# Mutating a minibinder against a DUF4143 domain-containing protein

The target was a DUF4143 domain-containing protein from Eubacteriales.

Target sequence: MSGAFFESYVFSEIYKSYLNAGKEPPIYYYRDKDKKEIDLIIYENGALYPIEIKKSASPGKEAIKHFGVLEPVTEPDKFGELSQTKIKIGNGAVVCMANDLLPIDAKNWYVPAWMI

Starting binder sequence: GKNIDFSKLPPYKDMTFVELLNAANSFYEQLAENEKSPEKVAKIIEEFDRVFGMVPPSFDKSRLRTLYRQLKEKDPKGAEYIERLLNQ

Every structure and binding effect described here was computed, not measured.

## Phe17Leu/Leu21Tyr/Asn22Arg/Phe48Met

In the starting binder, the first parent, Phe17 sat among hydrophobic target residues including Ile51, Val95 and Val111. Leu21 touched target Asn91 and Ala93, Asn22 hydrogen-bonded to target Tyr49 and Asn91, and Phe48 grazed target Leu101.

Predicted binding worsened, and the parent was kept. Tyr21 bonded to the target's Asn91 backbone, but Arg22 lost both hydrogen bonds, which may have outweighed that gain.

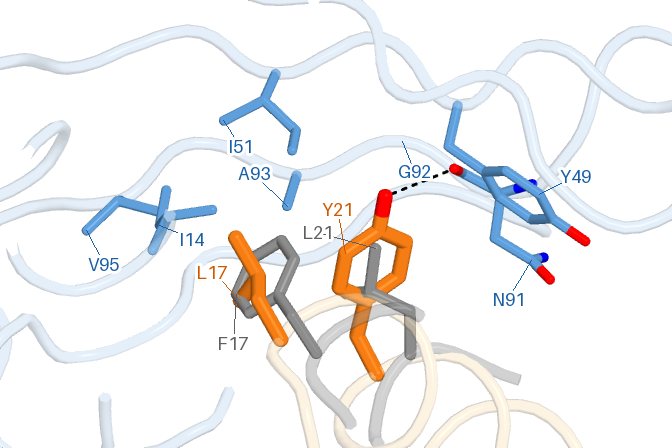
Phe17Leu and Leu21Tyr near target Ile51 and Asn91, with old side chains gray, new ones orange and target residues blue. In every panel, a dashed line is a polar contact in that particular model; the text follows the consensus of the predictions, so the two can differ.

## Leu20Glu/Leu21Met/Phe52Tyr

Binder Phe52 rested on target Leu101 and Met115, which Leu20 brushed, while Leu21 met target Asn91 and Ala93.

This mutant was expected to bind far less avidly than the parent. Met21 shifted to target Val111, and Tyr52 lost target Leu101. Glu20 placed a charge beside hydrophobic surface, probably at a cost.

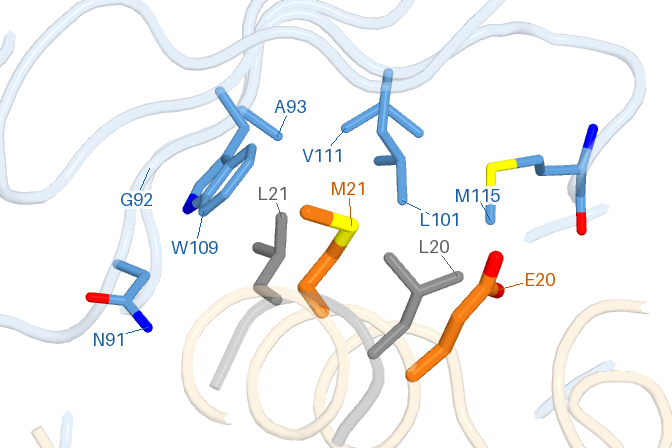
Leu21Met and Leu20Glu near target Asn91, Val111 and Met115.

## Phe17Trp/Ala24Leu/Tyr28Ala/Phe48Ile

Binder Phe17 occupied the hydrophobic patch, Ala24 and Tyr28 shared target Trp109, and Phe48 skimmed target Leu101.

The mutations strongly disfavored modelled binding. Trp17 reached additional target residues, but Ala28 lost target Pro103, and binder Leu21, Asn22 and Phe52 each lost a contact. Added bulk may have unseated the first helix.

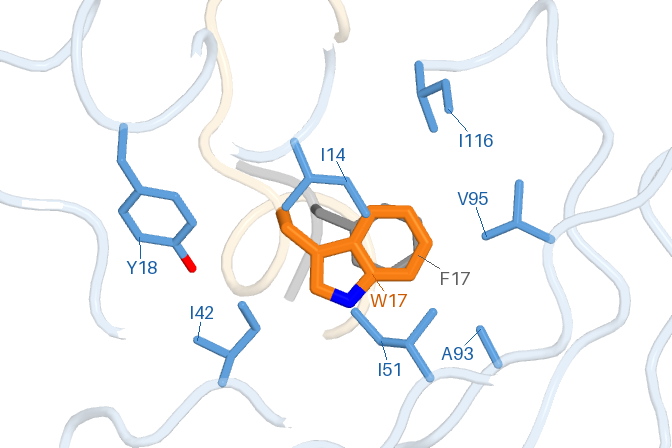
Phe17Trp near target Ile14, Tyr18 and Ile51.

## Phe17Trp/Ala24Gly/Phe52Tyr/Met54Phe

Binder Phe17 lay against target Ile51 and its neighbors, while Ala24, Phe52 and Met54 surrounded target Leu101.

The computed effect was a large reduction in binding. Trp17 spread across the patch, but Gly24 and Phe54 both left target Leu101. Glycine may also have destabilized the helix.

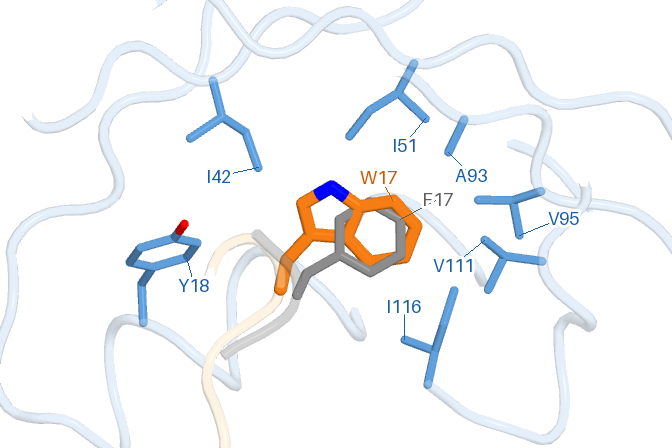
Phe17Trp near target Ile42, Ile51 and Val111.

## Phe17His/Leu20Gln/Leu21Tyr/Ala24Leu

Along the binder's first helix, Phe17 and Leu21 shared target Ala93, while Ala24 and, lightly, Leu20 touched target Leu101.

The predicted interface was far worse than the parent's. The mutant could not be placed reliably, so its contacts were unknown. Making a hydrophobic face more polar was a plausible cause.

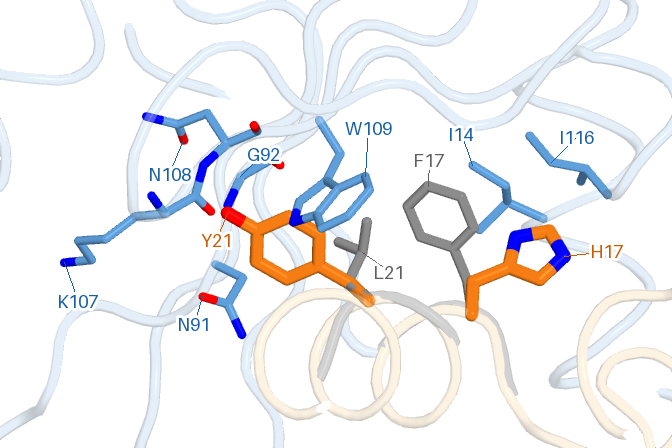
Phe17His and Leu21Tyr, laid onto the parent's pose, near target Ile14, Asn91 and Trp109.

## Tyr12His/Asn25Gln/Met54Gln/Glu73Asp

Binder loop residues Tyr12 and Met54 touched target Met115, and Asn25 hydrogen-bonded to target Trp109. Glu73 had no lasting contact.

Predicted binding improved, and this mutant became the parent. New hydrogen bonds reached the target's backbone: from His12 to Met115, Gln25 to Ala106, and Gln54 to Asn99 and Leu101. Satisfying exposed backbone groups probably helped, although no single mutation could be credited.

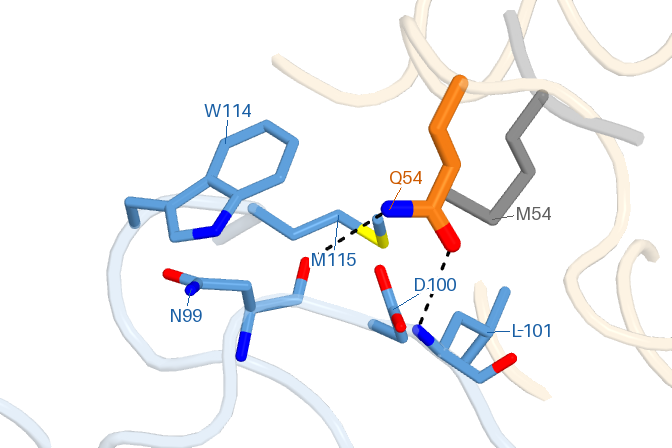
Met54Gln near target Asn99, Asp100 and Leu101.

## Phe17Trp/Val18Met/Asn22Tyr/Gln54Leu

Binder Phe17 and Val18 shared target Ile42. Asn22 hydrogen-bonded to target Asn91, and Gln54 to the target's backbone.

The mutant was predicted to bind much less avidly. Neither Tyr22 nor Leu54 held a contact, and Trp17 lost target Val95 and Val111. The missing hydrogen bonds likely contributed, since a leucine side chain cannot form any.

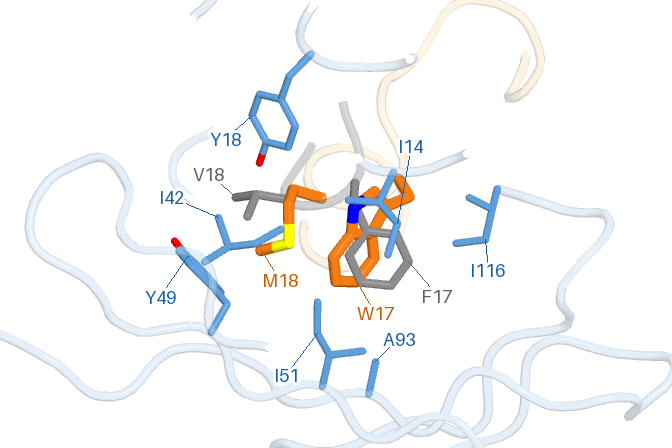
Phe17Trp and Val18Met near target Ile42, Tyr49 and Ile51.

## Phe17Leu/Val18Ile/Gln25Asn/Tyr28Trp

Binder Phe17 covered the hydrophobic patch, and Val18 met target Ile42, Glu44 and Tyr49. Gln25 bonded to target Ala106 and Trp109, and Tyr28 lay on target Pro103 and Trp109.

The influence on modelled binding was about neutral, and the parent stayed. Ile18 and Trp28 preserved their predecessors' packing, while Leu17 covered less and Asn25 lost the hydrogen bonds. New packing by binder Leu20 and Leu21 may have compensated.

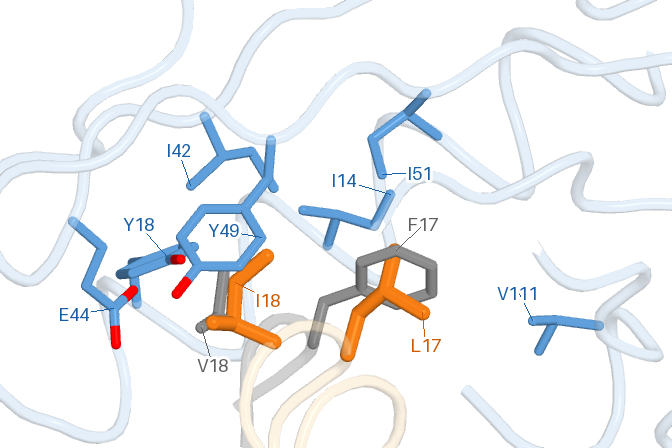
Phe17Leu and Val18Ile near target Ile42, Tyr49 and Ile51.

## Phe17Leu/Ala24Phe/Phe48Leu

Binder Phe17 spanned the patch around target Ile51, while Ala24 and Phe48 touched target Leu101.

The effect on predicted binding was a steep reduction. Leu17 covered less, Leu48 disengaged, and Phe24 found no new partners. Because leucine at 17 had been tolerated in the previous mutant, suspicion fell on positions 24 and 48.

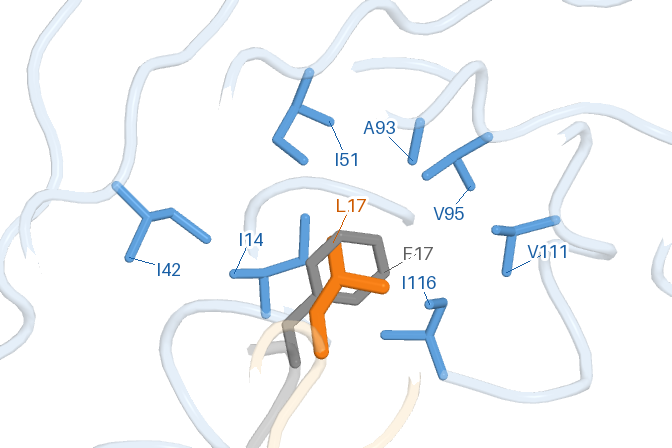
Phe17Leu near target Ile14, Ile51 and Ile116.

## His12Asn/Thr16Phe/Leu20Ile/Phe48Gly

Binder His12 and Leu20 engaged target Met115, Thr16 touched target Tyr18, and Phe48 met target Leu101.

The modelled interface fell far below the parent's. Phe16 reached target Ala21 and Lys23, but Asn12 lost the backbone bond and Gly48 made no contact. Removing that ring may also have loosened the binder's second helix.

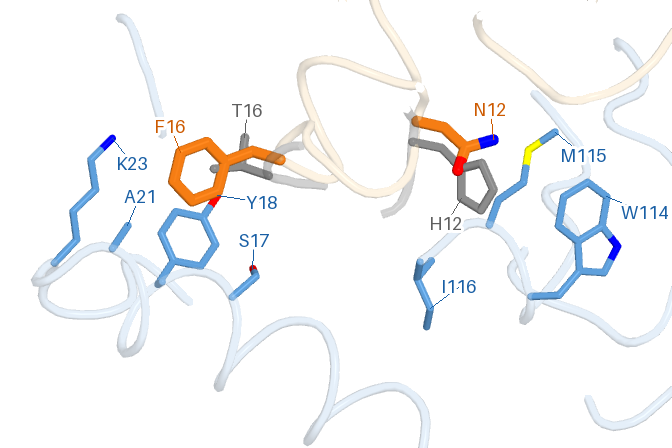
Thr16Phe and His12Asn near target Tyr18, Lys23 and Met115.

## His12Tyr/Gln25Leu/Tyr28Leu

Binder His12 hydrogen-bonded to target Met115, and Gln25 to target Ala106 and Trp109. Tyr28 leaned on target Pro103 and Trp109.

Computed binding worsened sharply. Both leucines settled against target Leu101 and Trp109, but the hydrogen bonds from positions 12 and 25 vanished. Extra hydrophobic contact apparently could not replace them.

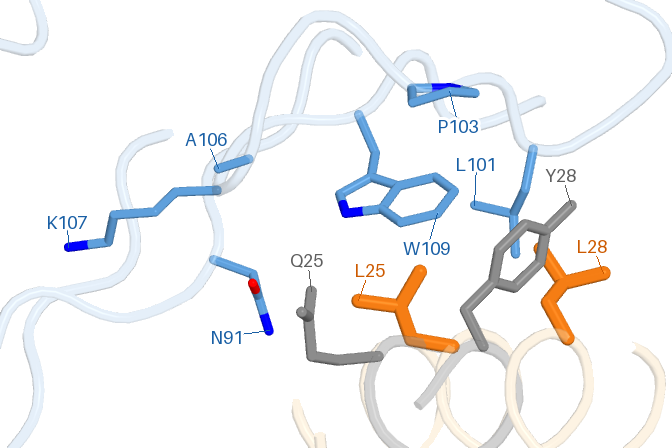
Gln25Leu and Tyr28Leu near target Leu101, Ala106 and Trp109.

## Val18Leu/Ala24Phe/Phe48Ile

Binder Val18 touched target Ile42, Glu44 and Tyr49. Ala24 sat against target Leu101 and Trp109, and Phe48 also reached that leucine.

The mutant was expected to bind far more weakly. Leu18 lost target Ile42, Ile48 disengaged, and Phe24 traded target Trp109 for Pro112 and Met115. A ring was probably too large for alanine's place.

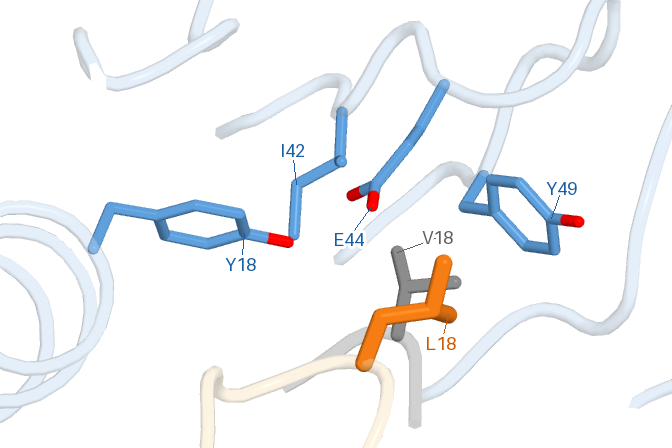
Val18Leu near target Ile42, Glu44 and Tyr49.

## Met15Arg/Thr16Arg/Leu21Met/Tyr28Thr

Binder Met15 grazed target Ser17, and Thr16 touched target Tyr18. Leu21 met target Asn91 and Ala93, and Tyr28 covered target Pro103 and Trp109.

These mutations disfavored predicted binding. Arg16 formed a salt bridge with target Glu44 but approached the target's positive Lys23, perhaps cancelling the benefit. Met21 lost target Ala93, and Thr28 kept only a glancing contact.

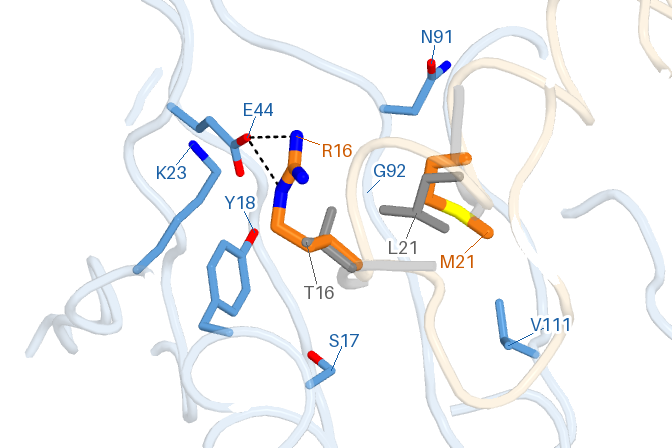
Leu21Met and Thr16Arg near target Lys23, Glu44 and Asn91.

## His12Ile/Leu21Ser/Phe52Tyr

Binder His12 bonded to target Met115, Leu21 rested on target Asn91 and Ala93, and Phe52 bridged target Leu101 and Met115.

The computed effect was a large loss of binding. Ile12 and Ser21 scarcely reached the target, and Tyr52 lost target Leu101. Serine was probably too small and polar to replace leucine.

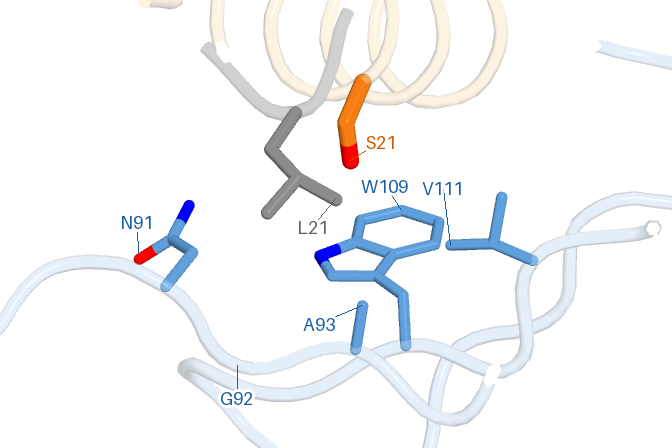
Leu21Ser near target Asn91, Ala93 and Val111.

## His12Tyr/Glu47Asp/Gln54Met

Binder His12 and Gln54 hydrogen-bonded to the target's backbone, whereas Glu47 had no stable partner on the target.

The predicted interface was worse than the parent's. Tyr12 and Met54, the starting residues, still touched target Met115 but made no backbone bonds. This supported the inference that those bonds mattered at one or both positions.

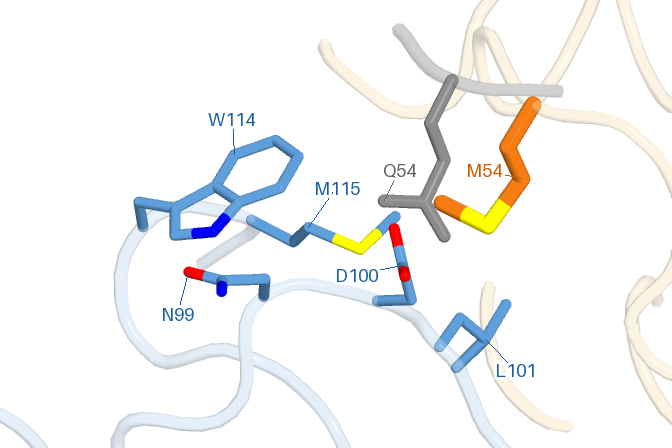
Gln54Met near target Asp100, Leu101 and Met115.

## Tyr28Ala/Glu47Asn/Glu83Lys

Binder Tyr28 lay against target Pro103 and Trp109, while neither Glu47 nor Glu83 steadily touched the target.

Modelled binding improved, making this mutant the parent. Ala28 kept target Trp109, which binder Leu21 now also reached, and binder Pro57 picked up target Pro103. The contacts did not clearly explain the gain, and the binder's altered charge may have contributed.

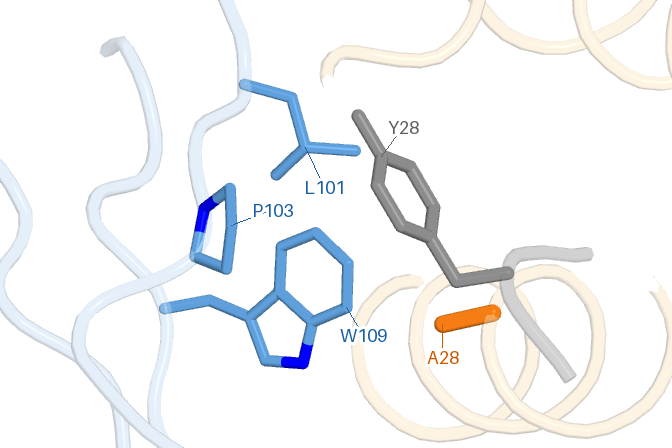
Tyr28Ala near target Leu101, Pro103 and Trp109.

## Leu21Ala/Asn22Ser/Phe48Met/Gln54Val

Binder Leu21 covered target Asn91, Gly92, Ala93 and Trp109, and Asn22 now only brushed target Tyr49 and Asn91. Phe48 and Gln54 held target Leu101.

The mutant was predicted to bind far less avidly, and no dependable binding arrangement emerged. Shrinking Leu21 and removing Gln54's amide plausibly weakened two parts of the interface at once.

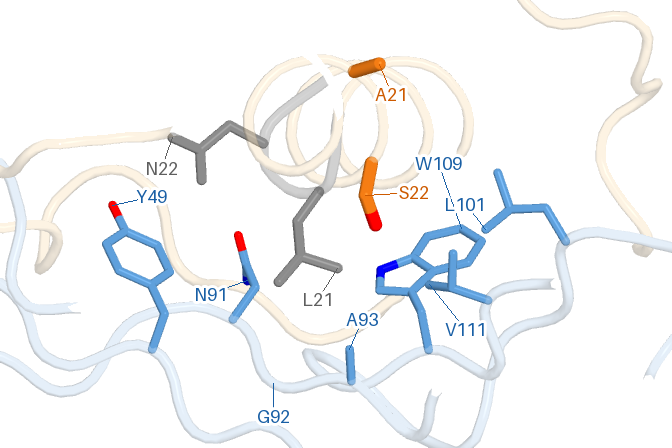
Leu21Ala and Asn22Ser, laid onto the parent's pose, near target Tyr49, Asn91 and Trp109.

## Val18Ala/Leu20Ile/Leu21Lys

Binder Val18 touched target Ile42, Glu44 and Tyr49, Leu20 met target Met115, and Leu21 lay between target Ala93 and Trp109.

The mutations strongly disfavored computed binding. Ile20 kept its contact, but Ala18 and Lys21 only skimmed the target. Alanine was probably too short, and lysine's charge costly to bury.

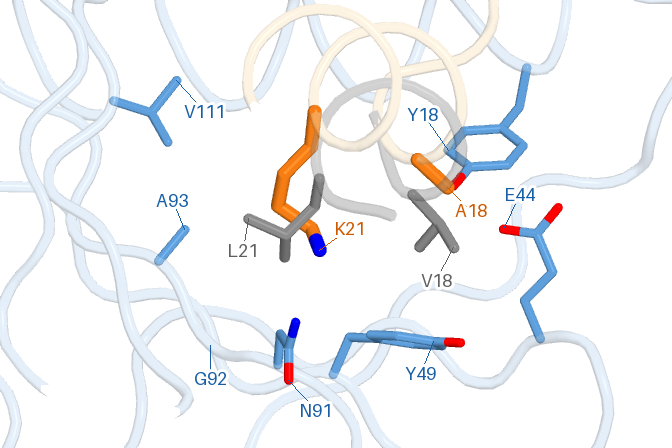
Leu21Lys and Val18Ala near target Glu44, Tyr49 and Ala93.

## The final design and what the target wanted

The best design carried Tyr12His/Asn25Gln/Tyr28Ala/Glu47Asn/Met54Gln/Glu73Asp/Glu83Lys. It was predicted to bind far better than the start, with a confidently modelled interface.

Final binder sequence: GKNIDFSKLPPHKDMTFVELLNAAQSFAEQLAENEKSPEKVAKIIENFDRVFGQVPPSFDKSRLRTLYRQLKDKDPKGAEYIKRLLNQ

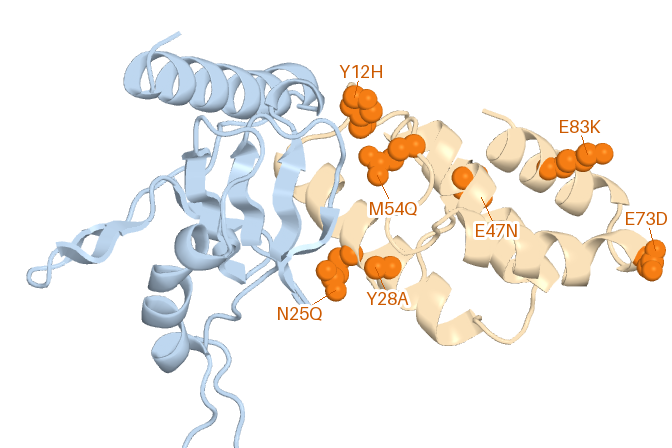
The final complex, with the target pale blue, the binder pale orange and side chains differing from the start as orange spheres.

The predictions favored a hydrophobic helix face on the binder: Phe17 on the patch around target Ile51, valine or isoleucine at 18 beside target Ile42, Leu21 against target Ala93, and a small Ala24 against target Trp109. From the second helix, Phe48 and Phe52 covered target Leu101. Around this center, they favored polar side chains able to bond to the target's backbone, namely His12, Gln25 and Gln54. Position 28 needed no ring.

The predictions argued against tryptophan at 17, glycine or bulky residues at 24, tyrosine at 52, replacing Leu20, Leu21 or Phe48, and trading the backbone-bonding residues for hydrophobic ones. Because mutations always came in groups, each single-position preference remained an inference.